Scientist: Which surface of the target does this minibinder cover? The target is a bacterial cupin type-2 domain-containing protein: MNSEIKKQSEARIFMEGAEMCRLYYKTDKLTFGSSQLSPGQTGAVDKGHPNSHEVFFCVRGTVLLMCGDKYYEMHEGDAVLVPPSEPHQLTNIGSEIALVTWSLAPSEN

The 82-residue binder starts as: SKKAKILERVVRASIALKNQLDKIKKASKKVKKQISKFLKDPSKKNQRKLKKTLKKNIKKIKSTSNRVFMKYIIDKLGLLLQ

This is the structural model for those sequences.
Amino acid sequence: MNSEIKKQSEARIFMEGAEMCRLYYKTDKLTFGSSQLSPGQTGAVDKGHPNSHEVFFCVRGTVLLMCGDKYYEMHEGDAVLVPPSEPHQLTNIGSEIALVTWSLAPSEN
Amino acid sequence: SKKAKILERVVRASIALKNQLDKIKKASKKVKKQISKFLKDPSKKNQRKLKKTLKKNIKKIKSTSNRVFMKYIIDKLGLLLQ
């Protein structure tokens, strides 16, 4: 495996509710992507990942992450670990376009 | 200010909650009405009324997502009203 770059324009875009997702890499060991939300928008509920850990990292904005029956208010630079099989959902509760990354390890099949 | 940022986040969360409730056929009319009043006028009076209405209804809500939104709003209104 060689190192490679994937520019934002090359990432695969898909929607999860109002959440604009970009998938950058999916290997057997790691899935990495990003999600963008306009102010007040809420993504779809993700039922969780039974065999993987997932980390959300807030790059920009203020995001409410609902995880199970709990919530986490994320600001720029904050990270949340989502355990296997935990339902979760993102909401932009700020006034600017929010950007978060998500890392899932190992990847799902 | 700190309280102004908290209020902004409560307004955004209330918009998100109302949008989810509008998709539900039998969503509580009292909750939606009180959210609408708060969004038009987020005064302390309407903050208190919204908090009270959400507290009365949170245990009746079957959607985990909606309960968490309500919990967030209740918690932050508590901070604003101190």

Colleague: Binder helices 1 and 4 cover a patch of strands bearing the target's L64, M66, Y71 and E73, plus loops around P39 and I93. All structures and binding effects here are predictions from modelled interfaces, not measurements.

Scientist: Binder Q20, in helix 1, hydrogen-bonds to target Q89. Is binding impaired by Q20L?

Colleague: Yes, predicted binding is impaired, so the starting design remains the incumbent. Leucine cannot form that bond, but the variant can't be placed reliably, leaving the cause uncertain.

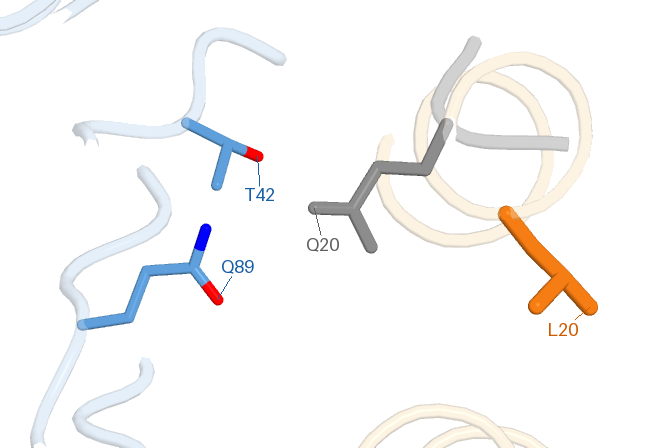
Q20L overlaid on the earlier pose, with the old side chain gray, the new one orange, and target T42 and Q89 blue. In every panel, a dashed line is a polar contact in that particular model; a bond that most other predictions lack is treated as absent in the text.

Scientist: In the same helix, R12 lies against target P39, I93 and G94, hydrogen-bonding to G94's backbone. Which way does binding move with R12Y?

Colleague: Upward in the prediction, making this the incumbent. Tyrosine keeps those neighbours and adds S95, though the backbone bond and binder Q20's bond to target Q89 disappear. Its ring may cover these loops better.

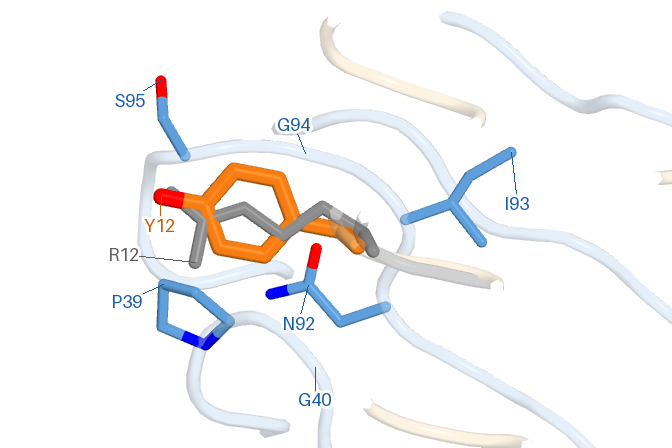
R12Y beside target P39, I93, G94 and S95.

Scientist: D75, in binder helix 4, hydrogen-bonds to target Y71. So if I introduce D75G, does binding go down?

Colleague: Yes, predicted binding drops, and D75 stays. Glycine makes no lasting contact and may loosen the helix. Binder S65 also loses its bond to target Q89, while binder E8 gains one to target S95's backbone.

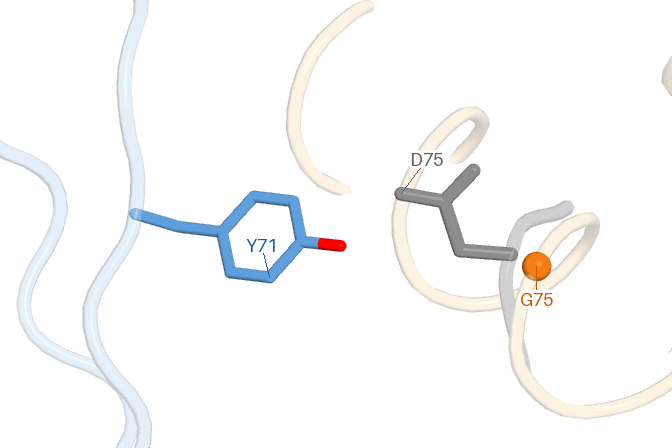
D75G beside target Y71.

Scientist: That E8, in helix 1, hydrogen-bonds to target S95 in the incumbent. What happens with E8V?

Colleague: Computed binding increases, and the swap is kept. Valine only grazes target I93, so contacts hardly explain the gain. Removing a charge at the interface might help.

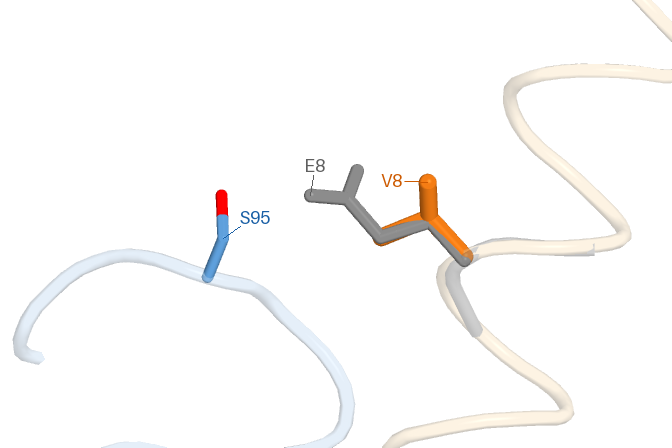
E8V beside target S95.

Scientist: Binder V68, in helix 4, rests against target M66, D69 and Y71. Does V68N bind more tightly than the incumbent?

Colleague: No, predicted binding is weaker, so valine stays. Asparagine retains only M66; its polar amide probably suits the methionine and aromatic ring less well.

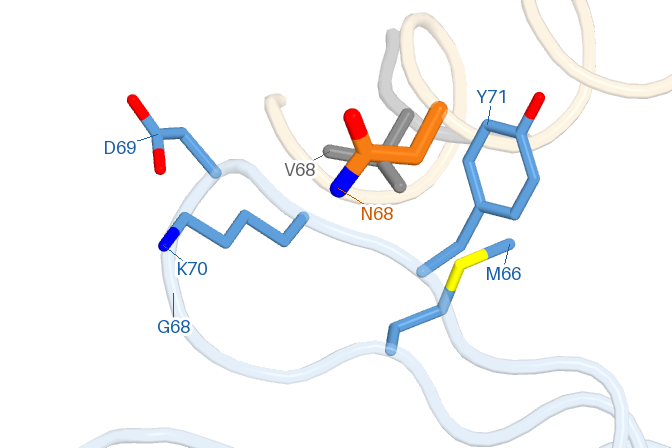
V68N among target M66, D69 and Y71.

Scientist: Next door, binder F69 touches target L64, M66 and T91. Tighter or looser after F69N?

Colleague: Neither, really, as modelled, and the incumbent stands. Asparagine just brushes L64 and M66, and binder K76 loses its salt bridge to target E73. The ring apparently contributes less than its contacts suggest.

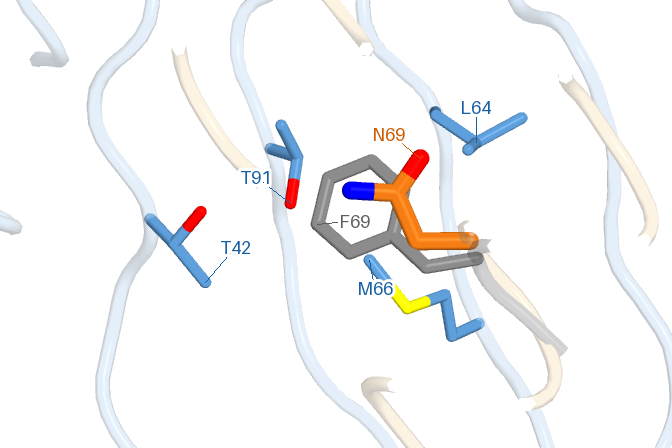
F69N near target L64, M66 and T91.

Scientist: Back to binder V68, against target M66, D69 and Y71. Does V68D impair binding?

Colleague: Yes, it's predicted to, so we keep valine. Aspartate touches only M66, and K76's salt bridge goes, though binder F69 gains target T42. As with asparagine, lost nonpolar packing is the likely cost, perhaps compounded by repulsion from target D69.

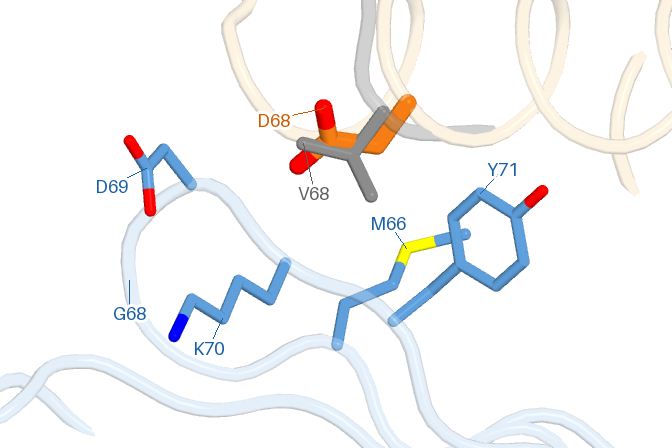
V68D among target M66, D69 and Y71.

Scientist: Binder Q20 now leans on target T42. In which direction does Q20N shift binding?

Colleague: There's no real predicted shift, and glutamine stays. The shorter amide has no persistent partner, while binder S65 picks up target M66. The T42 contact seems dispensable, although the earlier leucine result suggests polarity may matter.

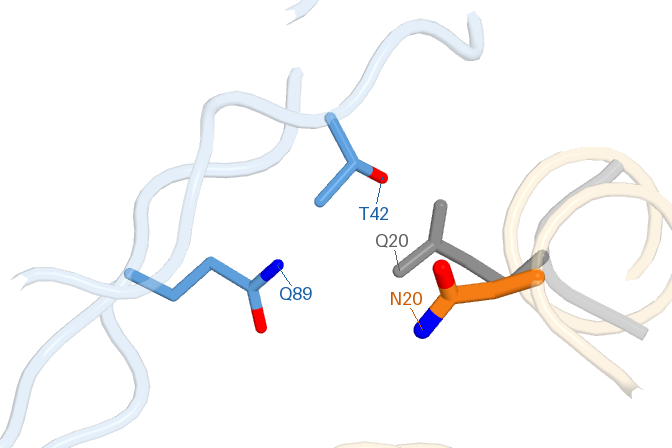
Q20N near target T42 and Q89.

Scientist: K32, in binder helix 2, has no stable contact with the target. If I introduce K32M, does binding fall?

Colleague: Yes, predicted binding falls sharply, so lysine stays. Methionine doesn't engage the target either, and the contacts offer no explanation.

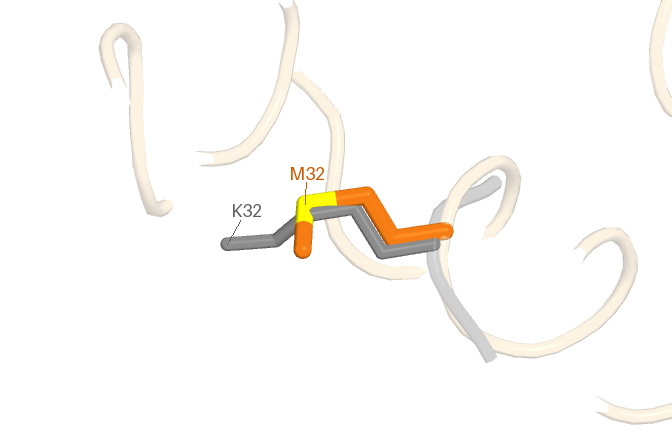
K32M, with no target residue near enough to draw.

Scientist: Binder L79, in helix 4, also lacks a regular target partner. What does L79I do?

Colleague: Computed binding stays put, as does the incumbent. Isoleucine likewise makes no lasting contact, consistent with a conservative swap outside the interface.

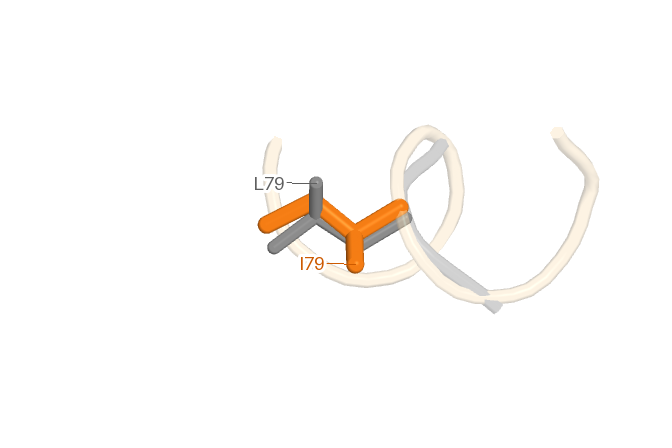
L79I, with no target residue within drawing range.

Scientist: S65, in that same helix, hydrogen-bonds to target Q89. Does the S65E variant bind more tightly?

Colleague: No, predicted binding is essentially unchanged, so serine remains. Glutamate trades the bond for contact with target V45, while binder F69 and Y72 gain packing against target T42 and E73, respectively. These changes may cancel out.

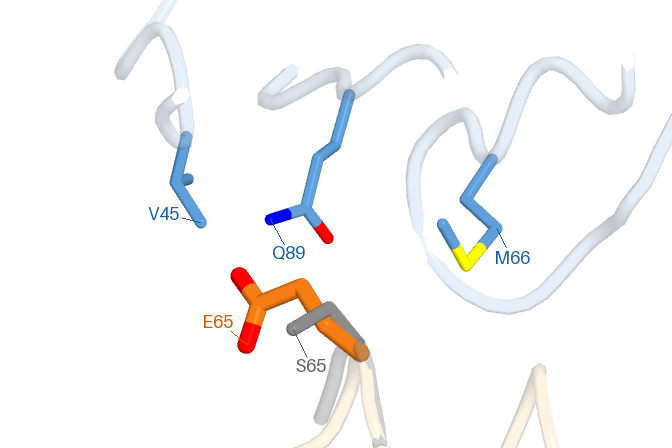
S65E near target V45, M66 and Q89.

Scientist: Binder R9, in helix 1, lies along target T62 and I93 and forms a salt bridge with E73. Tighter or looser after R9L?

Colleague: Looser, by prediction, so arginine stays. Leucine preserves the packing but cannot pair with E73, which suggests the positive charge matters.

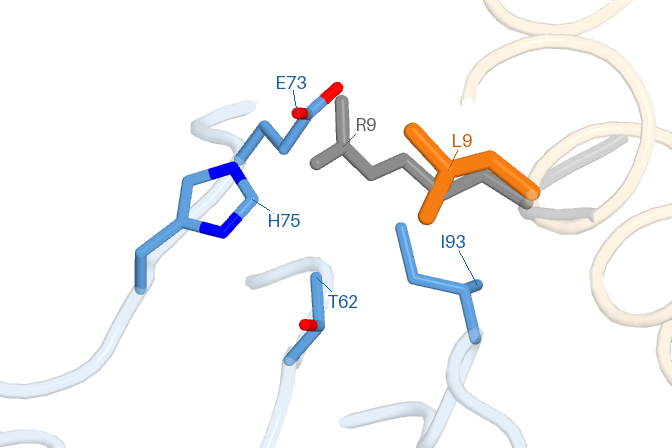
R9L near target T62, E73, H75 and I93.

Scientist: Returning to binder D75 and its hydrogen bond to target Y71, is binding impaired by D75A?

Colleague: Yes, severely in the prediction, and aspartate is retained. Alanine only skims Y71. Since alanine favors helices, the missing hydrogen bond explains the losses with both glycine and alanine more plausibly than flexibility does.

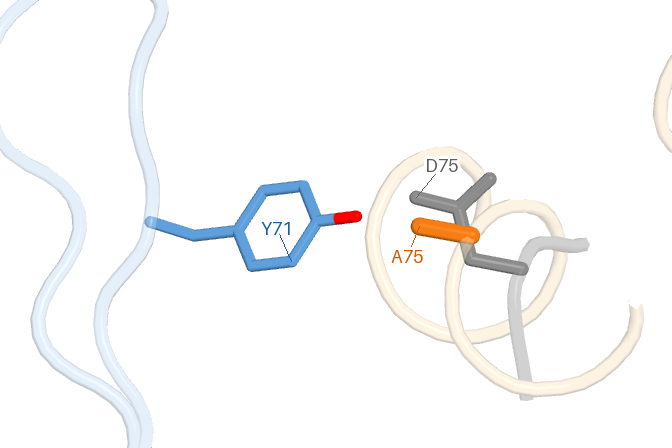
D75A beside target Y71.

Scientist: Binder Y12 covers target P39, I93, G94 and S95. Which way does Y12L move binding?

Colleague: Neither way appreciably, as computed, so tyrosine stays. Leucine exchanges S95 for target G40, and binder R9 slips off target T62. A sizeable hydrophobic side chain seems sufficient here, aromatic or not.

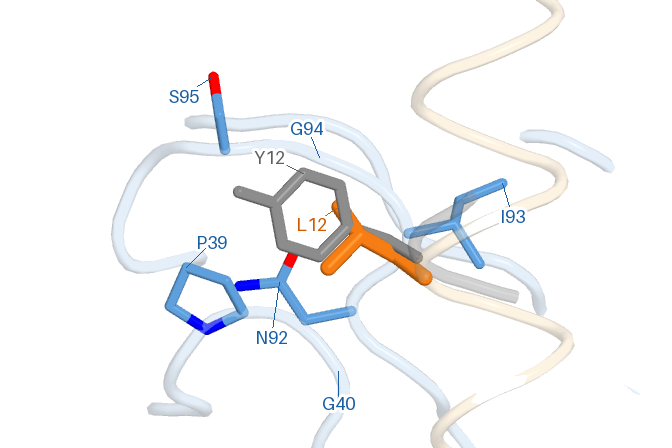
Y12L beside target P39, G40, I93, G94 and S95.

Scientist: Binder Y72, in helix 4, nestles against target L64, Y71 and I93 and hydrogen-bonds to E73. What happens if I introduce Y72H?

Colleague: Predicted binding decreases greatly, so the swap is dropped. Histidine keeps L64 and Y71 but loses I93 and the E73 bond, although binder A13 now meets I93. Tyrosine's longer reach probably lets it pack and bond at once.

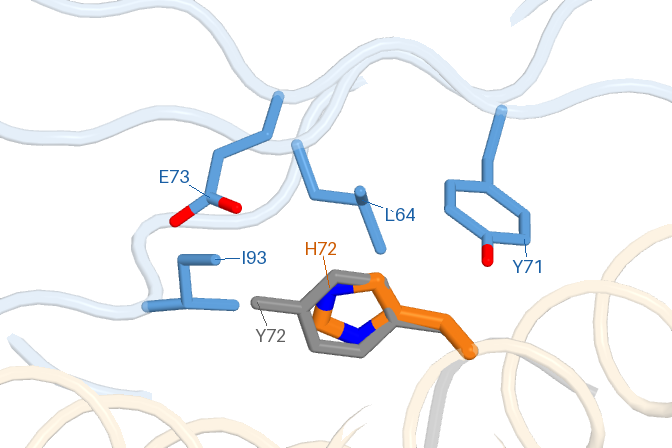
Y72H among target L64, Y71, E73 and I93.

Scientist: Binder F69 still sits against target L64, M66 and T91. Does F69I bind more tightly than the incumbent?

Colleague: Yes, it's predicted to, and it becomes the incumbent. Isoleucine touches only M66, but binder N19 gains a hydrogen bond to target G40's backbone, and binder Y72 adds packing against target E73. A compact nonpolar side chain may let both helices settle better; shrinking alone seems insufficient, since asparagine brought no gain.

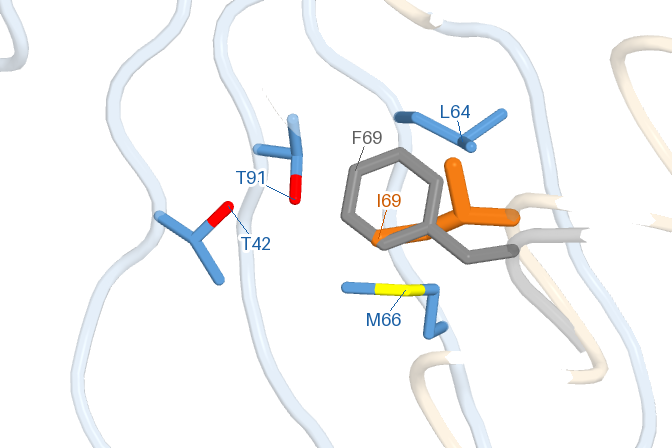
F69I near target L64, M66 and T91.

Scientist: Which design is best overall?

Colleague: E8V/R12Y/F69I, predicted to bind far better than the start, with a confidently modelled interface: SKKAKILVRVVYASIALKNQLDKIKKASKKVKKQISKFLKDPSKKNQRKLKKTLKKNIKKIKSTSNRVIMKYIIDKLGLLLQ

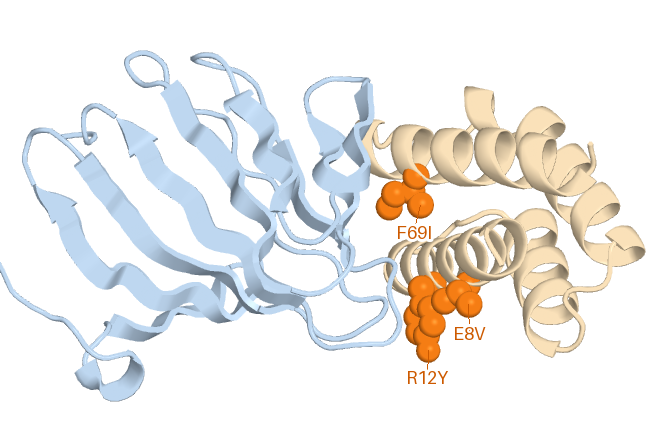
The final complex, with the target pale blue, the binder pale orange and the E8V/R12Y/F69I side chains as orange spheres.

Scientist: So what does this target want from a binder?

Colleague: The predictions favor nonpolar packing supported by specific polar partners. On binder helix 1, that means tyrosine or leucine at 12 over the target's P39 and I93 loops, arginine at 9 pairing with target E73, and valine rather than glutamate at 8. On helix 4, they favor valine at 68 and isoleucine at 69 against target M66, tyrosine at 72 spanning target L64, Y71, I93 and E73, and aspartate at 75 bonding to target Y71.

Binder positions 65 and 79 tolerate the swaps tried, and 20 accepts either amide. The predictions argue against leucine at 9 or 20, asparagine or aspartate at 68, and glycine at 75, and most strongly against alanine at 75, histidine at 72 and, for unexplained reasons, methionine at 32.